Substitutions in a nanobody designed against a DUF1801 domain-containing protein

The starting design is a nanobody (VHH) modelled against a DUF1801 domain-containing protein from a Paracoccaceae bacterium. Its three CDR loops and part of its framework sit against the target's C-terminal end and neighbouring segments. All structures and binding effects described here are computed predictions, not measurements.

Target sequence: MLLDPHRLEEQLREATAIDTGVRDAYLTFAHARFPGETTVRPAGHGYIERELRFEAKGDWLYSAVLNQKWVLWYFRKPALNAGLIDPGETKERFPVSEETSRGEIKLRVRGSAEALAVLKWVGAE

Starting design: QVQLQESGGGLVQAGGSLRLSCAVSGITASTFIVYWYRQAPGKQRELVAIIYKGGPTNYADSAKGRFTISRDNTKNTVYLQMDNLKPEDTAVYYCNALRGSGEYWGQGTQVTVSS

Here is the predicted structure of the unmutated complex.
């Protein structure tokens, strides 16, 4: 469930020069429907100005960071530790993904089709 | 060759129960994320339940508290136990298995809940 849709509108108004496909991907993530209690919250401060935080039961599972040329998607440690995301299978499904120095997985997403594939992978629609 | 075959659907009175099975062959079900979806006539397909590779489960709000997804690794089968069925649960139910190397769908099984 998307929390604070007014903040999402502000993020999109404030973001200039973003590619149309990237805007579409961000909106696709923002309106994701998860089974269970996962919420989507527009956020951002300081270094990361605009992101979506995907949270359940006090855990920050995923992040989608808005950039001009991509949405930077993170499979965060809480999701990996909970058994929701298998790192090896994730790298096979998304071969261009990269492991961070902290053992998380990041992926650049440039359009709605890629965003939908990520959403399916994490159990959302 | 990989096959997912749903069974256990049928006609049931409201308040009744059904257990759907998704028999998996050609792959090991426990290495996949397995989903149950349903689609009623004229409606979009909707997610009902998930069992993750690691064991955690999740449910759509419409299924929570009434449906239970589970996996029997010795039978390579994923189940959807559906209790307290309602007419709005009437749909074709599909199982779907996904991992990094592939995605597979069953053909579906009809569930019809009469009042």
């Amino acid at each position: 469930m998307l929390l604070d849709p007014h903040r999402l509108e502000e993020q999109l108004r404030e973001a200039t020069a973003i590619d149309t496909g990237v805007r579409d991907a961000y909106l696709t993530f923002a309106h994701a429907r998860f089974p269970g209690e996962t919420t989507v919250r527009p956020a951002g401060h300081g270094y990361i100005e605009r992101e979506l935080r995907f949270e359940a039961k006090g855990d920050w599972l995923y992040s989608a960071v808005l950039n001009q040329k991509w949405v930077l998607w993170y499979f965060r440690k809480p999701a990996l530790n909970a058994g929701l995301i298998d790192p090896g299978e994730t790298k096979e499904r998304f071969p261009v993904s990269e492991e961070t120095s902290r053992g998380e997985i990041k992926l650049r997403v440039r359009g709605s089709a890629e965003a939908l594939a990520v959403l399916k992978w994490v159990g959302a629609e | 060759q990989v096959q997912l075959q749903e069974s256990g659907g049928g006609l049931v009175q409201a308040g009744g129960s059904l257990r759907l099975s998704c028999a998996v062959s050609g792959i090991t079900a426990s290495t996949f994320i397995v989903y149950w979806y349903r689609q009623a006539p004229g409606k979009q397909r909707e997610l009902v339940a998930i069992i993750y590779k690691g064991g955690p489960t999740n449910y759509a709000d419409s299924a929570k508290g009434r449906f239970t997804i589970s996996r029997d690794n010795t039978k390579n089968t994923v189940y959807l136990q559906m209790d307290n069925l309602k007419p709005e649960d009437t749909a074709v139910y599909y199982c779907n298995a996904l991992r990094g190397s592939g995605e597979y769908w069953g053909q579906g099984t009809q569930v019809t809940v009469s009042s």

Numbering is sequential along each chain, without an antibody scheme. The binder's Tyr35, Tyr37, Asn96, Leu98 and Glu103 surround target Lys120. CDR2 reaches from target Pro35 to Leu84 and Asp86, while the tip of CDR3 meets target Glu89.

1. Y52L+K53R scores below the starting design. In CDR2, Tyr52 packs against target Leu84 and hydrogen-bonds to the Val122 backbone, whereas leucine only grazes target Val122 and Gly123. Arg53 rests on target Trp121, giving up the lysine's salt bridge to Asp86. Either loss could account for the drop.

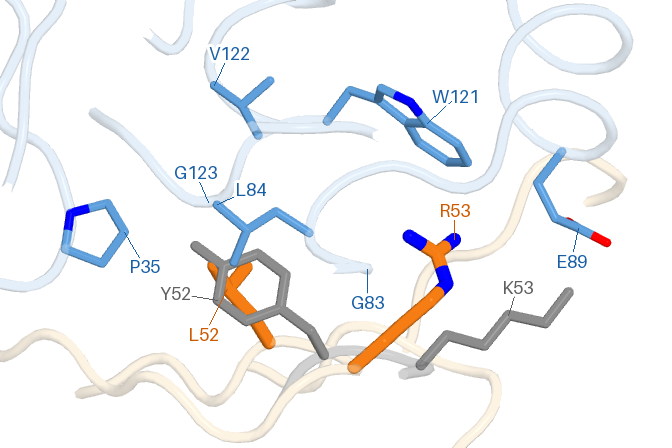
Y52L+K53R near target Leu84, Trp121 and Val122, with old side chains gray, new ones orange and target residues blue. Only one of the repeated predictions is pictured each time, with dashes for its possible hydrogen bonds; a bond that most other predictions lack is treated as absent in the text.

2. I50F scores far below the starting design. Ile50 in CDR2 fits against target Pro35 and Gly123, but with phenylalanine no reliable binding arrangement is predicted. The rigid ring is probably too large for a spot so close to the target's backbone.

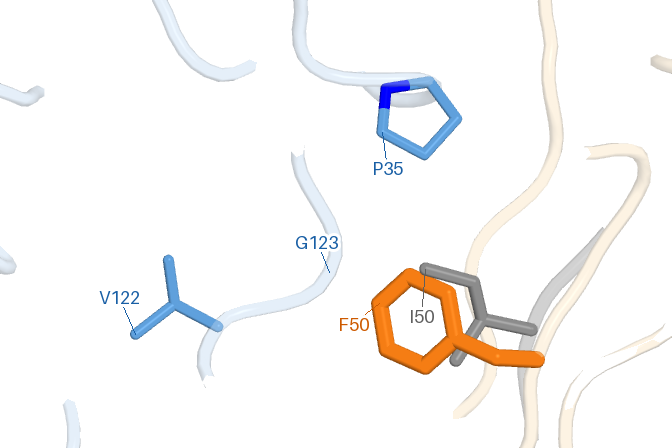
I50F beside target Pro35, Val122 and Gly123.

3. With R99Y, the candidate scores far below the starting design. Arg99 in CDR3 lies against target Glu89, and the tyrosine variant cannot be placed with confidence. A flexible, positive side chain may suit this acidic neighbourhood better than a neutral ring.

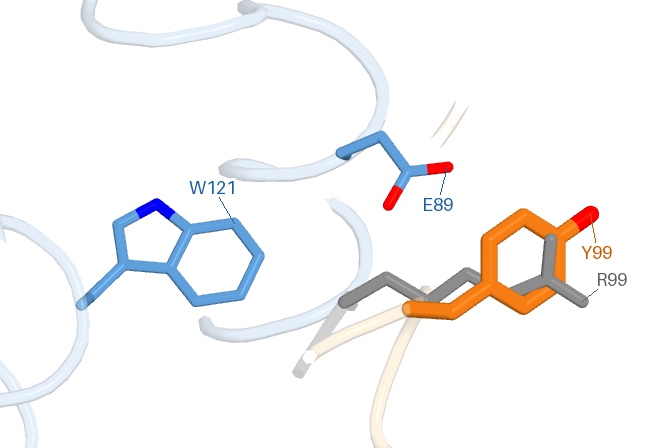
R99Y with target Glu89 and Trp121.

4. G54A+G100A scores above the starting design and becomes the best design so far. In CDR2, Ala54 packs against target Gly83, which glycine hardly reaches. In CDR3, Ala100 keeps the backbone hydrogen bond to target Glu89 and adds packing on the helix bearing Glu89, Glu92 and Arg93. The binder's Lys53 gains a salt bridge to target Glu89, although its packing on Asp86 is lost, as is that of binder Arg99 on Glu89. The added methyl groups plausibly fill small gaps, but their contributions cannot be separated.

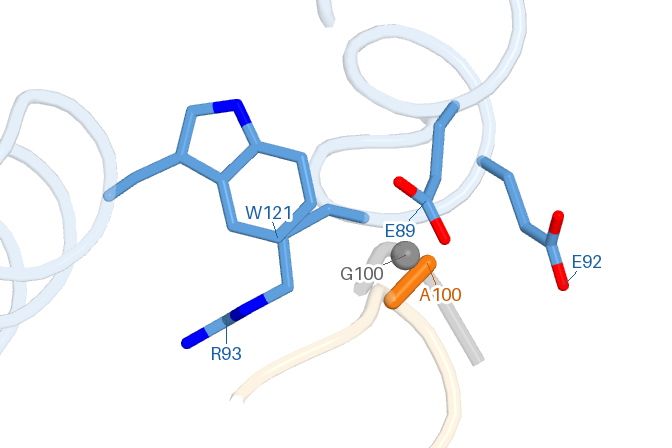
G100A among target Glu89, Glu92, Arg93 and Trp121.

5. N96Q+E103S scores far below the best design so far. Both original CDR3 residues hold target Lys120, Asn96 by a hydrogen bond and Glu103 by a salt bridge. The candidate lengthens the first and removes the charge of the second, and it yields no dependable model of the complex.

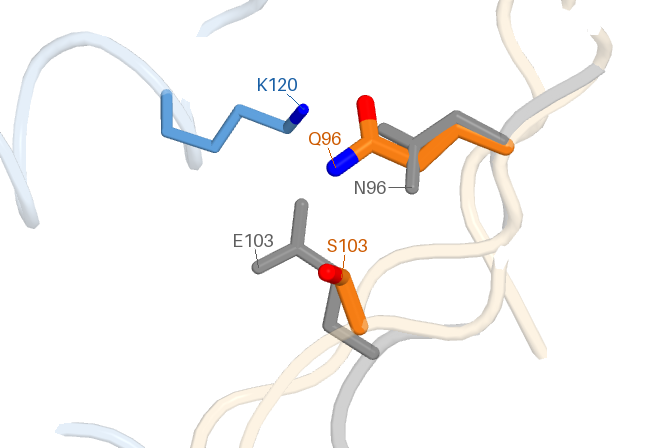
N96Q+E103S near target Lys120, with the variant laid onto the earlier design's pose.

6. Y52M on its own scores far below the best design so far. Methionine merely brushes target Leu84 and Trp121, and cannot replace the tyrosine's hydrogen bond to the Val122 backbone. The binder's Lys53 also loses its salt bridge to target Asp86, and its Ala54 and Pro56 leave target Gly83. Tyr52 therefore appears to seat much of CDR2.

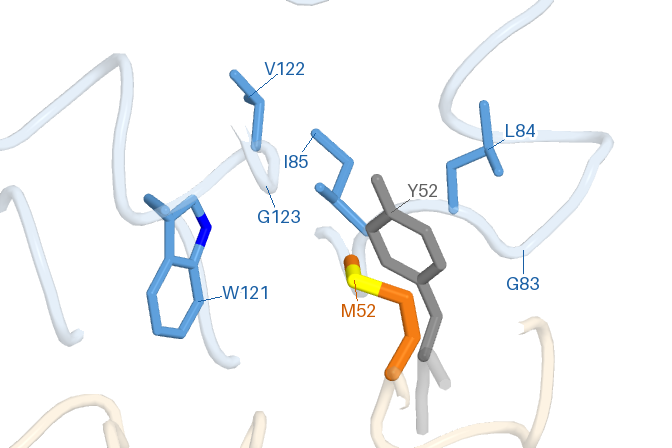
Y52M with target Gly83, Leu84, Ile85 and Trp121 to Gly123.

7. The E103Q candidate scores far below the best design so far. Glutamine is close to glutamate in size and shape, yet the salt bridge to target Lys120 gives way to a marginal contact. This single substitution points to the negative charge as what matters at binder position 103.

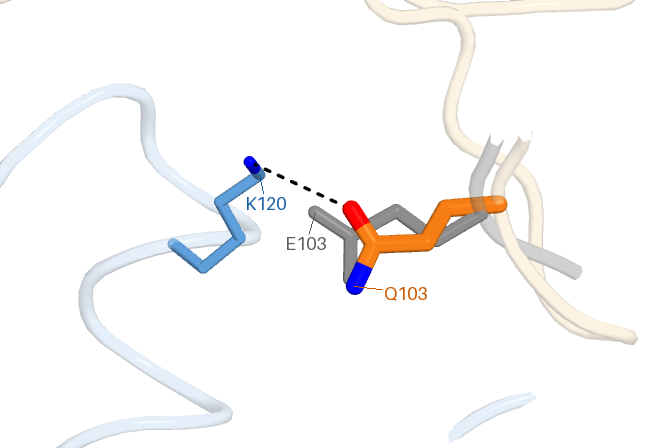
E103Q beside target Lys120.

8. A54H scores far below the best design so far. Histidine keeps the alanine's packing on target Gly83 and adds a hydrogen bond to target Asp86, so the contacts do not explain the result. Fitting a bulky, polar ring here may carry a cost that outweighs the bond.

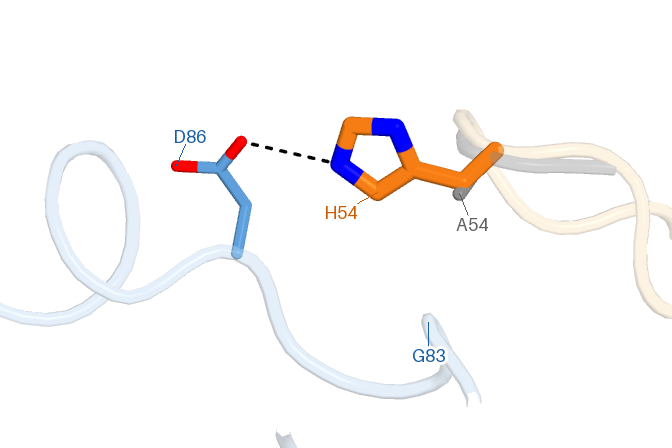
A54H with target Gly83 and Asp86.

9. Together, N58T+N96P score far below the best design so far. Asn58 in CDR2 rests on target Pro35 and Asn96 hydrogen-bonds to target Lys120, but the candidate has no trustworthy pose. Proline cannot make that side-chain bond and may distort the base of CDR3, though the threonine could also contribute.

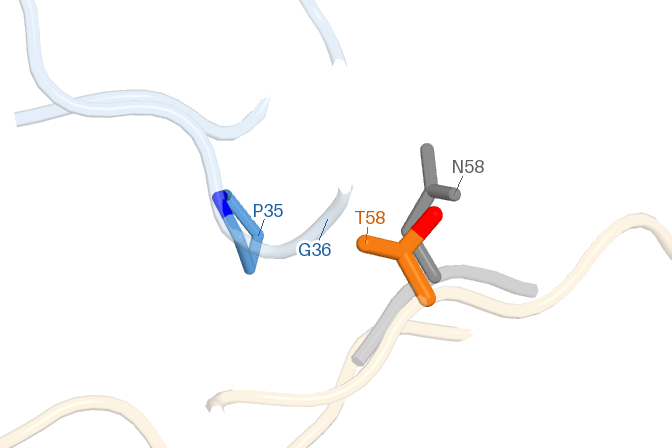
N58T near target Pro35 and Gly36.

10. K53R+S101R scores above the best design so far and takes its place, keeping both alanines. Ser101 in CDR3 has no steady contact, whereas Arg101 packs against target Glu92 and forms a salt bridge with it. Arg53 retains the lysine's packing and salt bridge at target Glu89 but lacks the bridge to Asp86. The new charge pair is a plausible source of the gain, although neither substitution is tested alone.

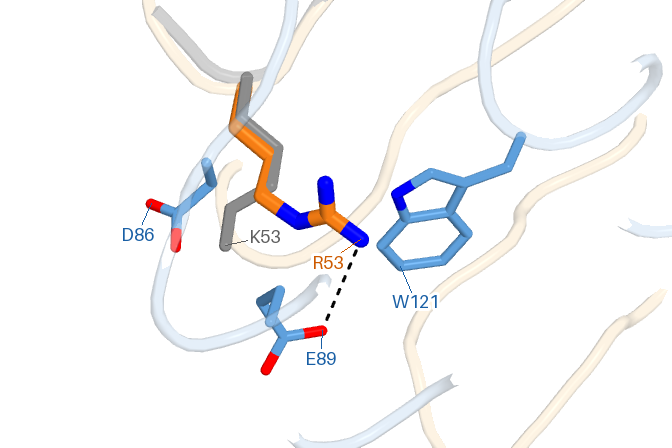
K53R with target Asp86, Glu89 and Trp121.

11. Y52I+N96D scores far below the best design so far, and the binder shifts on the target. Ile52 packs on target Pro35, abandoning the tyrosine's contacts with Leu84 and Val122. Asp96 turns the hydrogen bond to target Lys120 into a salt bridge. The binder's Ile33 gains packing on target Trp121 and its Arg53 bonds to the Leu84 backbone, but its Leu47 loses packing on Pro35 and a backbone bond to Glu125. Losing Tyr52 could explain the drop, leaving the aspartate's own effect uncertain.

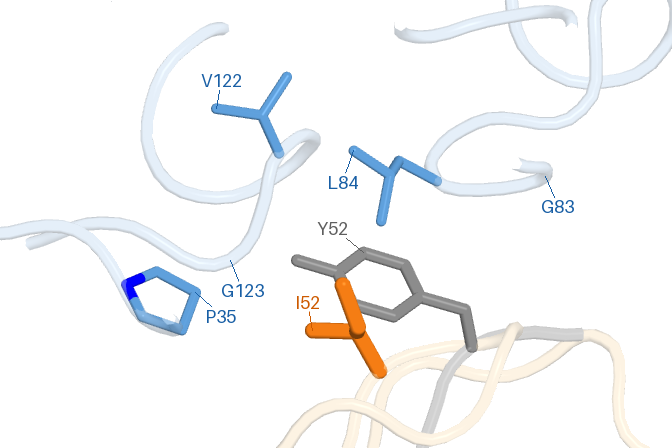
Y52I among target Pro35, Gly83, Leu84, Val122 and Gly123.

12. With N58Q+A100S, the design scores below the best design so far. Gln58 packs on target Pro35 as asparagine does. Ser100 keeps the alanine's contacts and adds hydrogen bonds to target Glu89 and Glu92, while the binder's Arg53 and Arg99 gain salt bridges to target Asp86 and Glu89, respectively. These additions leave the decline unexplained, though new polar contacts do not always repay the cost of displacing water.

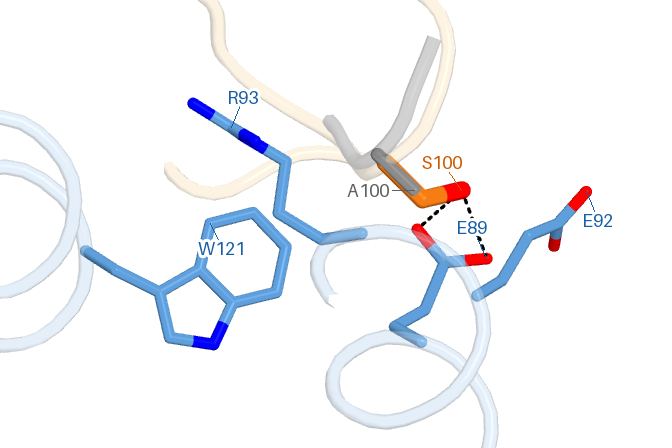
A100S with target Glu89, Glu92, Arg93 and Trp121.

13. Y35G+N96Y scores far below the best design so far. Tyr35 in CDR1 packs along target Lys120 and hydrogen-bonds to its backbone, while glycine makes no lasting contact. Tyr96 scarcely reaches that lysine, so the asparagine's bond disappears too. Packing on target Gly83, Glu92 and Glu125 is also lost, suggesting that disruption around Lys120 spreads across the interface.

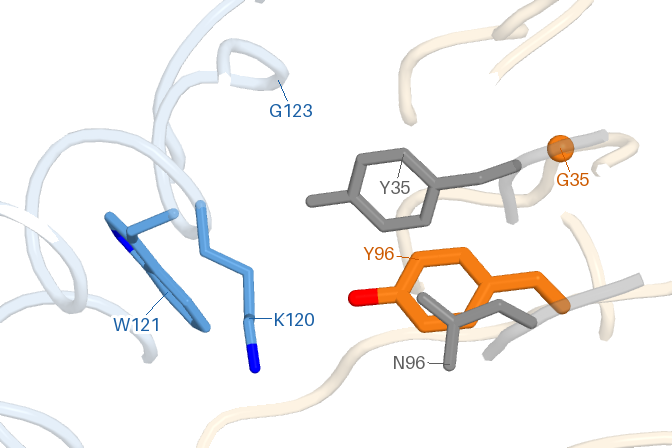
Y35G+N96Y near target Lys120, Trp121 and Gly123.

14. Y59V scores above the best design so far and is carried forward. Tyrosine and valine at this CDR2 position make the same backbone-to-backbone hydrogen bond with target Gly36, so the direct contact does not explain the gain. Elsewhere, the binder's Ile33 regains packing on target Trp121 and its Arg53 bridges to Asp86. Valine favors extended strands and may help indirectly by adjusting how CDR2 sits.

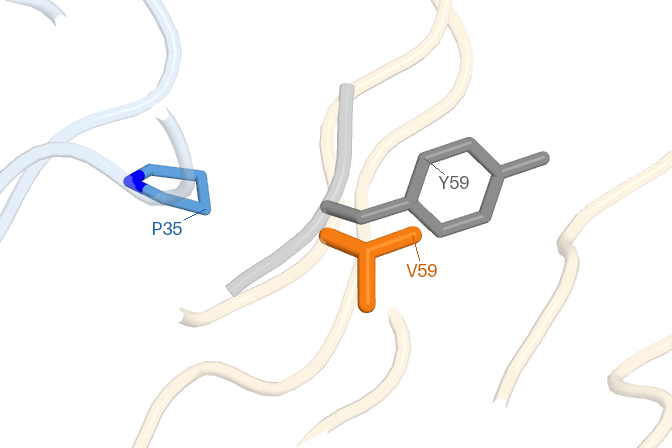
Y59V near target Pro35.

15. The Y35R+I50V pair scores below the best design so far. Arg35 preserves the packing on target Lys120 and the bond to its backbone, but places a positive charge beside it. The shorter Val50 only skims target Pro35 and Gly123, losing the isoleucine's packing on Gly123. The binder's Arg99 gains a salt bridge to target Glu89, while its Asn96 and Ile33 release Lys120 and Trp121. Charge repulsion and looser packing may both contribute.

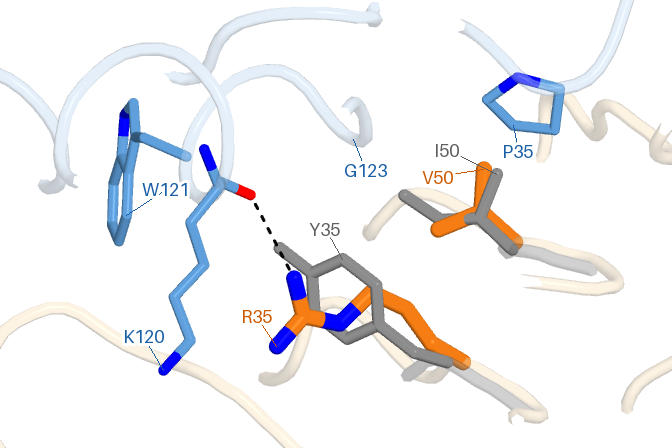
Y35R+I50V with target Pro35, Lys120, Trp121 and Gly123.

16. R53K+A100P scores below the best design so far. Lys53 keeps both salt bridges, to target Asp86 and Glu89, but no longer packs on Asp86. Pro100 extends the alanine's packing to target Trp121, yet has no backbone NH and loses the hydrogen bond to Glu89. That missing bond is a likely cost, although the lysine may share responsibility.

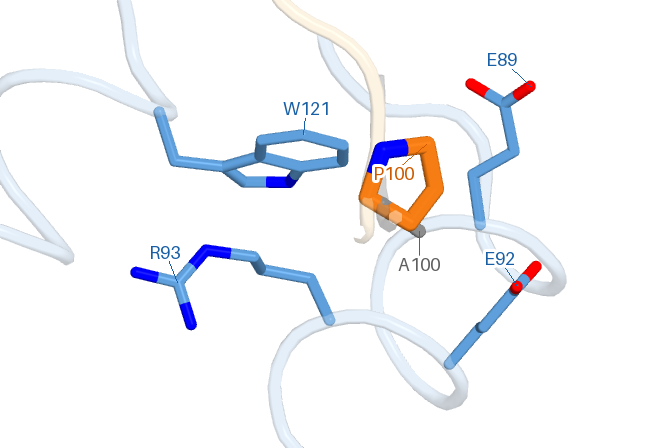
A100P among target Glu89, Glu92, Arg93 and Trp121.

The best design overall is candidate 14, which carries K53R+G54A+Y59V+G100A+S101R. It scores far above the starting design, and its interface is predicted with confidence.

Final design: QVQLQESGGGLVQAGGSLRLSCAVSGITASTFIVYWYRQAPGKQRELVAIIYRAGPTNVADSAKGRFTISRDNTKNTVYLQMDNLKPEDTAVYYCNALRARGEYWGQGTQVTVSS

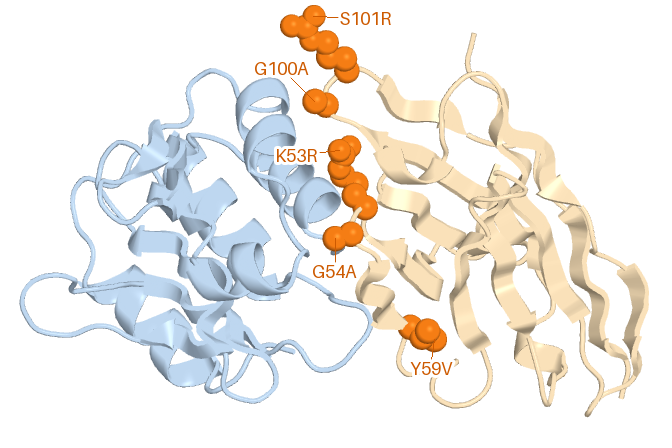
The whole final complex, with the target pale blue, the binder pale orange and side chains that differ from the start shown as orange spheres.

The predictions favor a binder that encloses target Lys120, with a negative charge at binder position 103, Tyr35 along the lysine and Asn96 as a hydrogen-bond partner. The binder's Ile33 and Leu98 cover the adjacent target Trp121. At binder position 52 they favor tyrosine, whose ring packs on target Leu84 and which can also bond to the Val122 backbone. Every candidate with an aliphatic residue there scores lower.

The target's acidic Asp86, Glu89 and Glu92 appear to suit positive side chains, supplied by binder Arg53 and Arg101, with Arg99 retained nearby. Close approaches favor modest hydrophobic residues: alanine at binder positions 54 and 100, and isoleucine at 50. At the edge, binder Val59 pairs with the backbone of target Gly36, and framework Leu47 and Lys64 engage target Glu125 and Glu37, respectively.

The predictions argue against rings at binder positions 50, 54 and 99 and against neutralizing Glu103. Less firmly, because the evidence comes from paired substitutions, they disfavor a positive charge beside target Lys120 and proline at binder position 100. Extra hydrogen bonds or salt bridges do not by themselves ensure stronger predicted binding.